The binding site on this host attachment protein from the Parcubacteria group posed a problem of mixed chemistry. Acidic and basic side chains lay close to aromatic rings and exposed loop backbone, so a binder had to accommodate both kinds of charge while covering nonpolar surface. All structures and binding effects described here were model predictions, and experiments might show otherwise.

Target sequence: MKISKNLPQFNEEKVLLVVTGRQEADFFRAGDGEIEKIAGFKIEKPLHDDRKGRVTRRGHGQIFASGAAYEEHKEKIMQDFRREFRKTLKIVLVDFMPDKLYVYAPPYLTNEVTALFSKRAALTIKKIVKGNFYGRHPFEILEKIRVQK

Starting minibinder: QADAEEFRAEFEESMAALERLRDSMSLEDEREFVQSVLRRLARRYGDEPAFAEFARRIRRLLAEVEALLRQ

This is the structural model for those sequences.
Amino acid sequence: MKISKNLPQFNEEKVLLVVTGRQEADFFRAGDGEIEKIAGFKIEKPLHDDRKGRVTRRGHGQIFASGAAYEEHKEKIMQDFRREFRKTLKIVLVDFMPDKLYVYAPPYLTNEVTALFSKRAALTIKKIVKGNFYGRHPFEILEKIRVQK
Amino acid sequence: QADAEEFRAEFEESMAALERLRDSMSLEDEREFVQSVLRRLARRYGDEPAFAEFARRIRRLLAEVEALLRQ
């Protein structure tokens, strides 16, 4: 889509914008007055019973794993997120070497997301915007990095 | 409680962004922006008690933009 004229146009630049939420990410290419989504993923939350712990038939009144099963579930979601992020980023960078990188992530995830970039890619990061901007309109995303004189 | 506060803040941020950007946007871009706000908030906060009220406000705004596009 065409970038509105009062937003960064990135003339003669190759820009990658990586917008993460809690379990999802969108990857945007921008340059020469245009922005488009080029990749994305979303880790679907299992709809299955959250009682993954053991209930023994020997009369244990204890459901050991309800807390532990929950923490294991969260850990698996984060592992899946890291795997999909690295895979998607690798695909994006095959034919698109950005001059500038902008990263958007919730405050509690910024370190985790930043660590997923290679050292070389991380050196191109121009700004890290704290917040959950996943699913926001591209103009709202671009406004957050607009430089005021 | 935290979800309701997050919802309200996210709605207000997007509406404030619209106010800052609308003079530089075409009416078609404004429509798409408003549609994207409604779609996102419905997906993320559709179960919040206050969602129906904010959705009606966004749909009214969308209807106003669409009426201007027909002129």

The 71-residue minibinder faced the site with helices 1 and 2 and the loop between them. Each round was compared with the template, the best design up to that point. Residues belong to the binder unless labelled as the target's.

## Round 1

E32Q+F33W+R44Q altered helix 2, where E32 hydrogen-bonded to target H137, F33 rested against target H137 and E140, and R44 grazed target N132 and Y134. Predicted affinity diminished relative to the template. W33 added contact with target F139 and a hydrogen bond to target E140, but Q32 only brushed the target and Q44 lost contact. Helix 1 also traded contacts, with E10 losing its salt bridge to target R136. The larger ring may have shifted the binder, although its effect was not isolated.

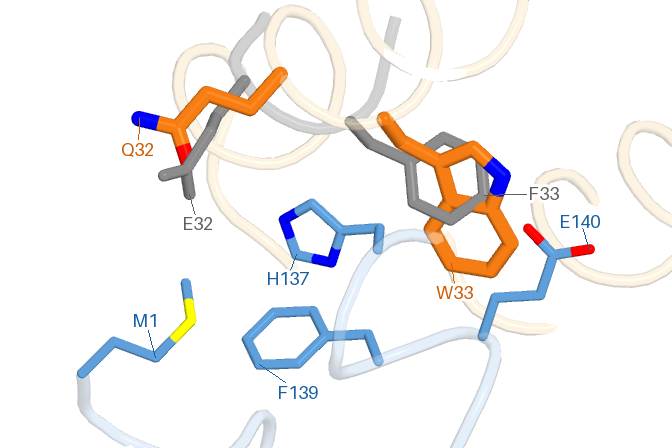
F33W and E32Q near target M1, H137, F139 and E140, with old side chains in gray, new ones in orange and target residues in blue. Throughout, dashed lines are the polar contacts of just the one model drawn; the discussion ignores those that don't recur across predictions.

## Round 2

R20A+S24L changed helix 1. R20 formed a salt bridge with target E143, while S24 hydrogen-bonded to target S4 and lay against target N6. The pair severely hurt predicted binding, and no reliable complex emerged. Loss of the charge pair, crowding by leucine beside the target loop, or both could have been responsible.

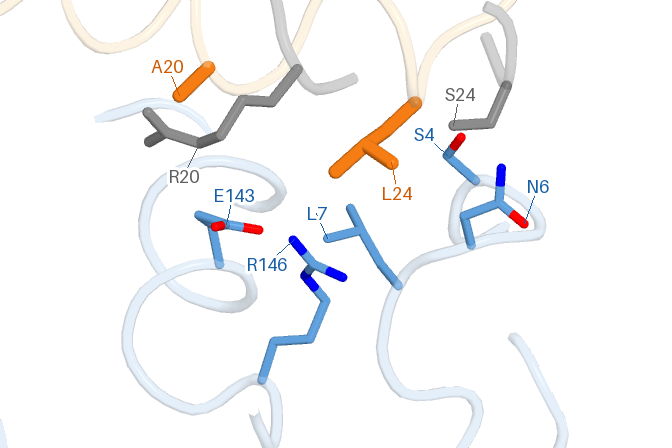
S24L and R20A with target S4, N6, L7, E143 and R146.

## Round 3

S26T added a methyl group to a loop residue that had no stable contact with the target. With it, modelled binding came out stronger, and the variant became the template. T26 also stayed clear of the target, so contacts did not explain the gain. An effect on loop conformation was one possibility.

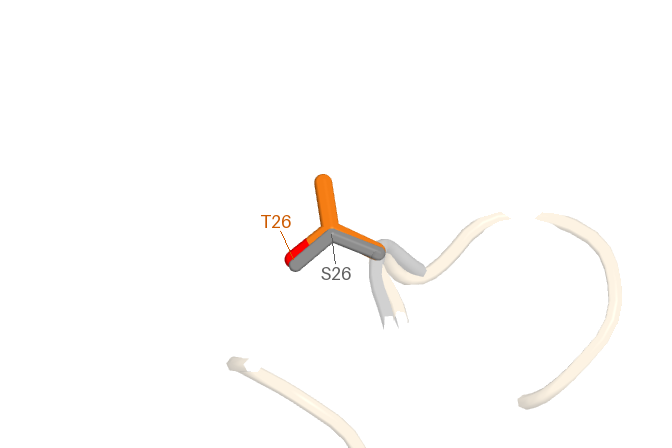
S26T, with no target residue near enough to be drawn.

## Round 4

R20M+S24K replaced the arginine paired with target E143 and the serine hydrogen-bonded to target S4 and N6. The computed verdict was greatly reduced binding, with no dependable placement on the target. Methionine preserved length without charge, and lysine brought bulk to a close backbone approach. As in round 2, the two effects could not be separated.

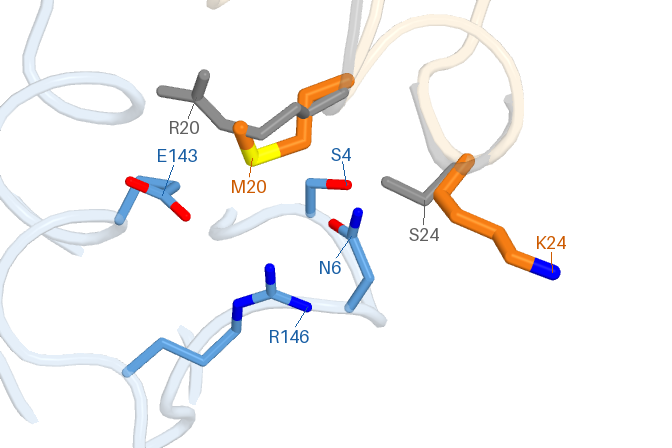
S24K and R20M beside target S4, N6, E143 and R146.

## Round 5

E32S+S36A shortened two helix 2 side chains. In this template E32 only skimmed target M1 and H137, while S36 sat against the same histidine. Predicted binding placed the pair above the template, and both were carried forward. S32 hydrogen-bonded to target H137, and A36 maintained the packing. A short hydroxyl side chain probably suited the distance to the ring, and alanine favors helices, but neither was tested alone.

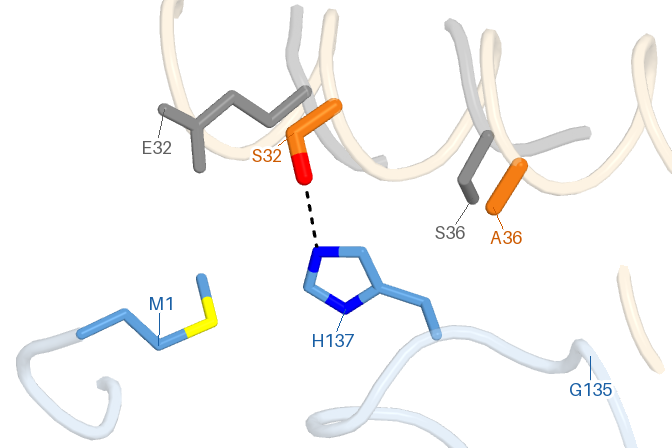
E32S and S36A around target M1, G135 and H137.

## Round 6

E13L+S14R+A36S changed three contacts: the E13 salt bridge to target R136, the S14 hydrogen bond to target E140, and the packing of A36 on target H137. Predicted affinity fell far below the template's. L13 no longer engaged the target, whereas S36 still met the histidine. R14 paired with target E140 but also pressed against target R136. Removing an acid and adding a base beside that arginine plausibly outweighed the new salt bridge.

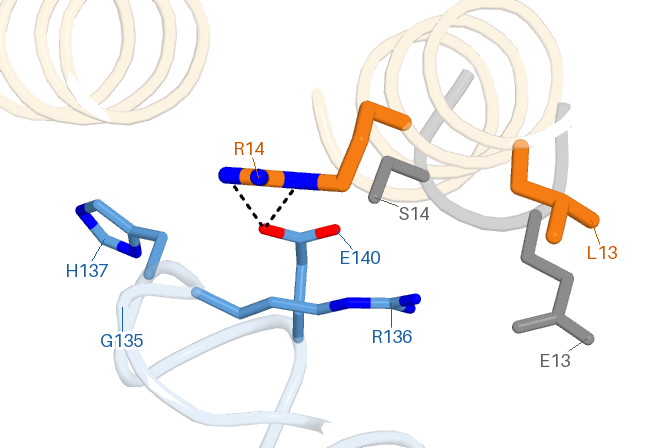
S14R and E13L with target G135, R136, H137 and E140.

## Round 7

E10N+S14V+R20A ran along helix 1. E10 lightly touched target N132 and R136, S14 hydrogen-bonded to target E140, and R20 paired with target E143. The combination badly hurt modelled binding and left the binder's position uncertain. Valine and alanine could not supply the polar partners that the two target glutamates had lost, a likely cause that could not be assigned to one substitution.

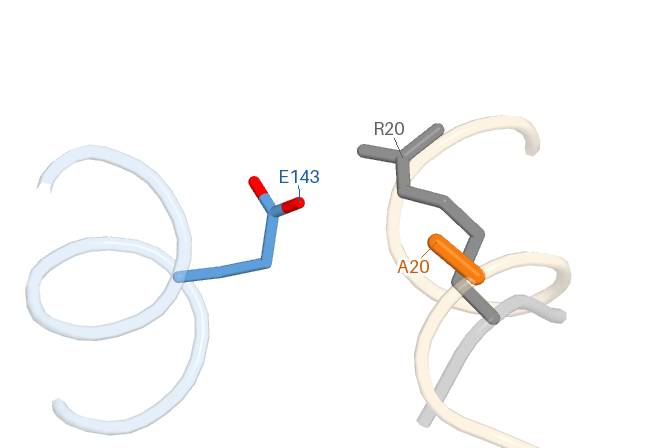
R20A next to target E143.

## Round 8

R40T replaced a helix 2 arginine that lay against target G135 and R136, bringing two positive charges together. With threonine, predicted binding came out about equal, and the template was left unchanged. T40 hydrogen-bonded to the backbone of target G135. That bond and the relief of repulsion may have just offset the lost packing.

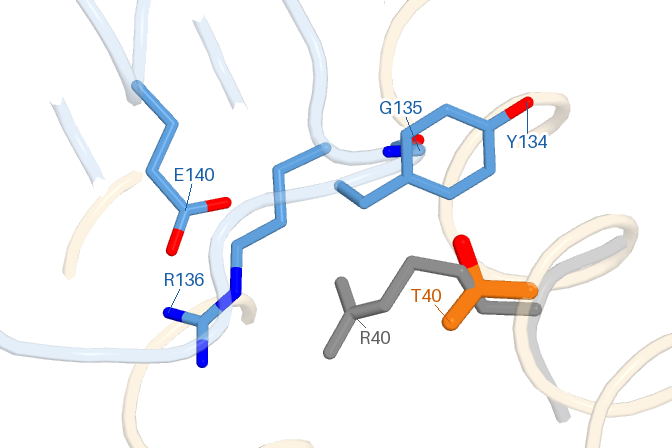
R40T near target Y134, G135, R136 and E140.

## Round 9

M25R+D29E altered a loop residue and a helix 2 residue that both leaned on target F139. The verdict was a large reduction in predicted binding, without a trustworthy bound arrangement. Exchanging methionine for a charged side chain probably weakened the nonpolar cover of the ring, although the longer acid at position 29 may also have interfered.

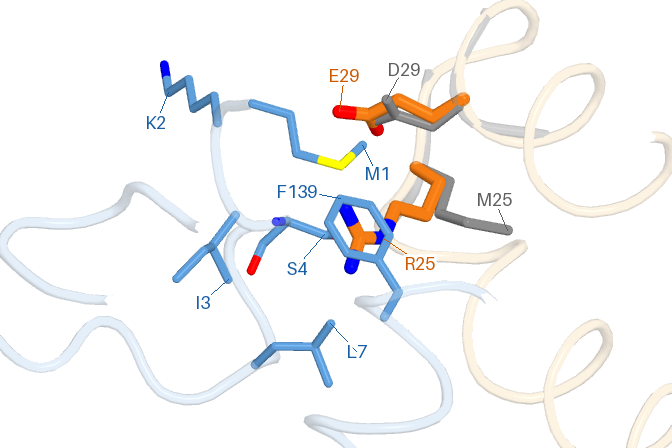
D29E and M25R, laid onto the earlier design's pose, with target M1, K2, I3, S4, L7 and F139.

## Round 10

E6A+F7L+R40T combined changes at two helix 1 positions lacking steady target contact with replacement of the arginine beside target G135 and R136. Computed binding ranked above the template's, and all three were adopted. T40 again bonded to the target G135 backbone, E10 regained its salt bridge to target R136, and R44 settled against target N132. Because R40T alone had been neutral, the gain probably required E6A, F7L or both. Neither new residue engaged the target, suggesting an indirect effect on helix packing.

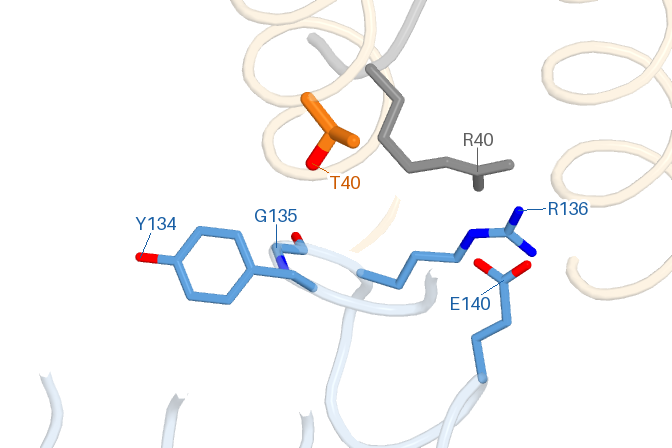
R40T alongside target Y134, G135, R136 and E140.

## Round 11

L21R changed the helix 1 leucine nestled among target L7, F139 and E143. Predicted affinity dropped steeply, and no convincing complex was obtained. Although target E143 offered a possible charge partner, this single substitution suggested that the largely nonpolar patch needed a hydrophobic side chain more than another salt bridge.

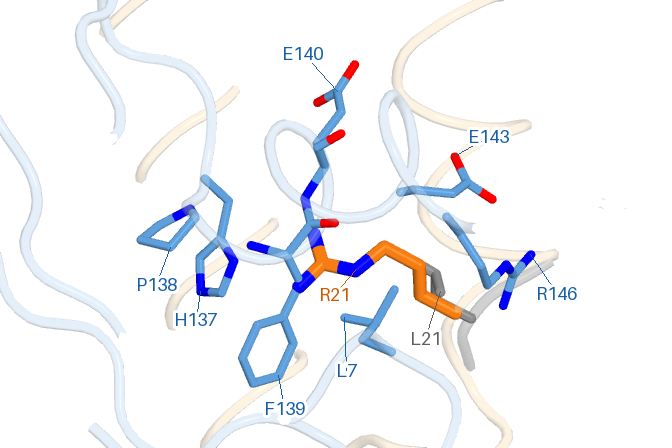
L21R, overlaid on the earlier design's pose, among target L7, H137, P138, F139, E140, E143 and R146.

## Round 12

D3P+E10I+F33E altered D3, which made no lasting target contact, E10, which paired with target R136, and F33, which covered target H137 and E140. The set was very damaging to predicted binding and yielded no reliable pose. Glutamate at position 33 would have replaced aromatic packing with a like charge near target E140. The lost salt bridge and the proline were also possible contributors.

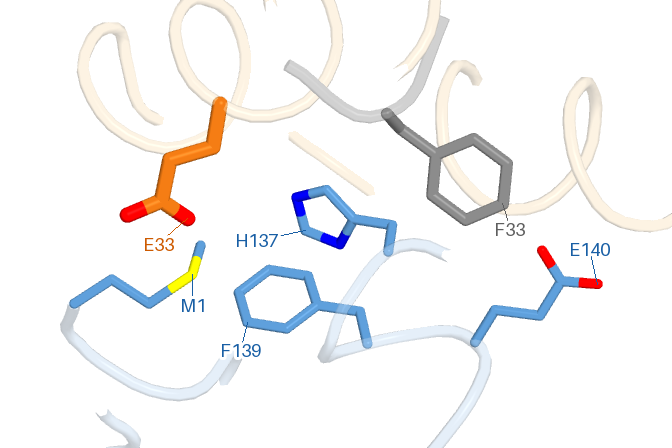
F33E, placed on the earlier design's pose, with target M1, H137, F139 and E140.

## Round 13

L21P+S24T+Y45N replaced the leucine contacting target L7, F139 and E143, the serine against target S4 and N6, and a helix 2 tyrosine with no regular target contact. Modelled binding came out much weaker, and the binder had no well-defined position. Proline probably both distorted helix 1 and removed hydrophobic contact, though the other substitutions could have added to the loss.

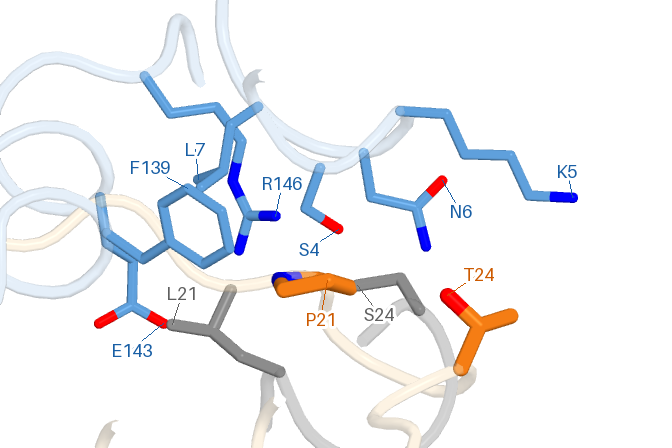
L21P and S24T, superposed on the earlier design's pose, with target S4, K5, N6, L7, F139, E143 and R146.

## Round 14

S24G+R43N+R57E touched all three helices. S24 bonded to target S4 through both backbone and side chain and met target N6, R43 lay near the like-charged target K42, and R57 had no steady target contact. The predicted verdict was improved binding, and the variant became the template. G24 kept the backbone hydrogen bond to target S4, so the serine hydroxyl appeared dispensable. Neither N43 nor E57 engaged the target. Reduced repulsion or a closer fit at position 24 may have helped, but credit could not be divided.

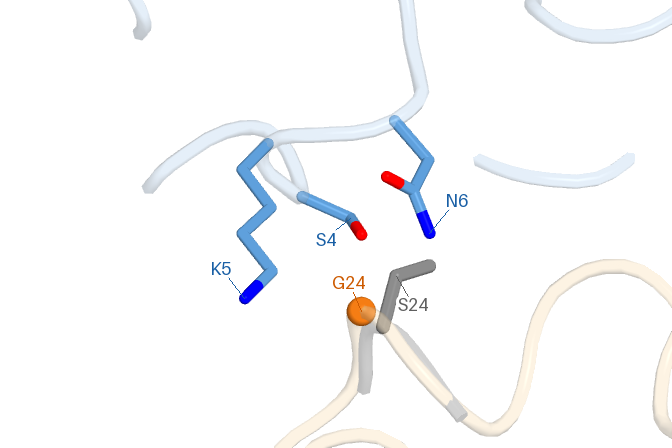
S24G beside target S4, K5 and N6.

## Round 15

S14A+A36M removed the hydroxyl bonded to target E140 and enlarged the alanine against target H137. Its predicted binding ranked far below the template's. A14 lost contact, and M36 spread across target G135, R136 and H137. Meanwhile F33 parted from target E140, and R44 from target N132. Methionine may have wedged helix 2 away, compounding the missing hydrogen bond.

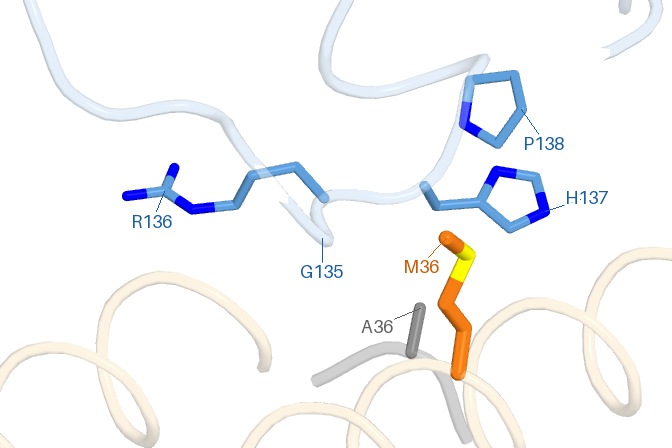
A36M with target G135, R136, H137 and P138.

## Round 16

A17S+L21E+S32A changed the alanine against target E140, the leucine among target L7, F139 and E143, and the serine bonded to target H137. Predicted affinity diminished greatly, and no credible complex formed. Placing an acid in the nonpolar patch beside target E143 was the likeliest cause, consistent with round 11, although A32 also lacked the hydrogen-bonding hydroxyl.

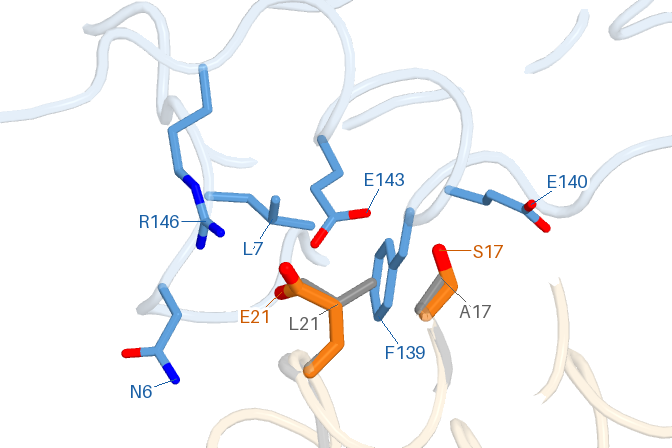
L21E and A17S, laid over the earlier design's pose, with target N6, L7, F139, E140, E143 and R146.

## Round 17

S32N lengthened the helix 2 side chain that hydrogen-bonded to target H137. It hurt predicted binding and was not adopted. N32 merely grazed the histidine, as glutamine had in round 1 and glutamate had in some models. Serine's shorter reach seemed to position the bond more reliably.

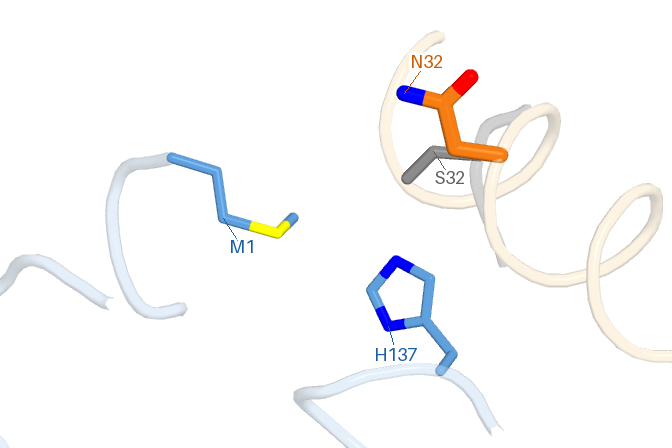
S32N near target M1 and H137.

## The final design and the site's preferences

The best design was that of round 14, carrying E6A+F7L+S24G+S26T+E32S+S36A+R40T+R43N+R57E. Its predicted binding was far better than that of the starting design, and its interface was modelled with confidence.

Final sequence: QADAEALRAEFEESMAALERLRDGMTLEDERSFVQAVLRTLANRYGDEPAFAEFAREIRRLLAEVEALLRQ

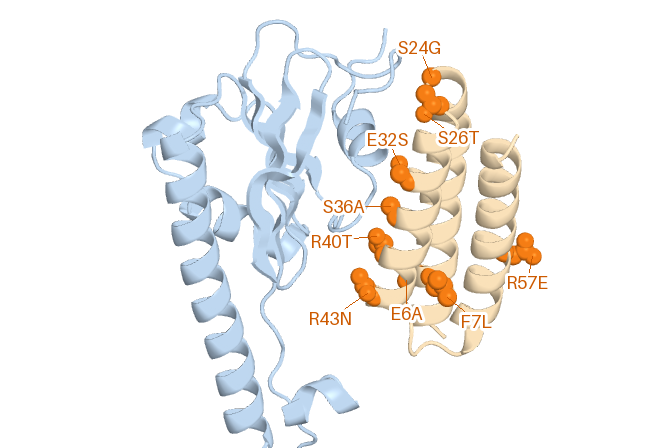
The final complex, with the target in pale blue, the binder in pale orange and side chains that differ from the start as orange spheres.

The predictions favored a hydrophobic center, with L21 against target L7 and F139, M25 and D29 also covering target F139, and F33 over target H137 and E140. Along helix 1 they favored complementary polar groups: acidic E10 and E13 for target R136, E13 also for target K144, the S14 hydroxyl for target E140, and basic R20 for target E143. Small residues suited the close approaches, namely A17 at target E140, G24 at target S4, and S32 and A36 at target H137. T40 and R44 supplied hydrogen bonds to the target backbone at G135, N132 and Y134.

The clearest changes to avoid, each tested alone, were arginine at position 21 and asparagine at position 32. Combined substitutions also argued against acid or proline at position 21, charge at 25 or 33, bulk at 24 or 36, and loss of the helix 1 partners for target R136, E140 and E143.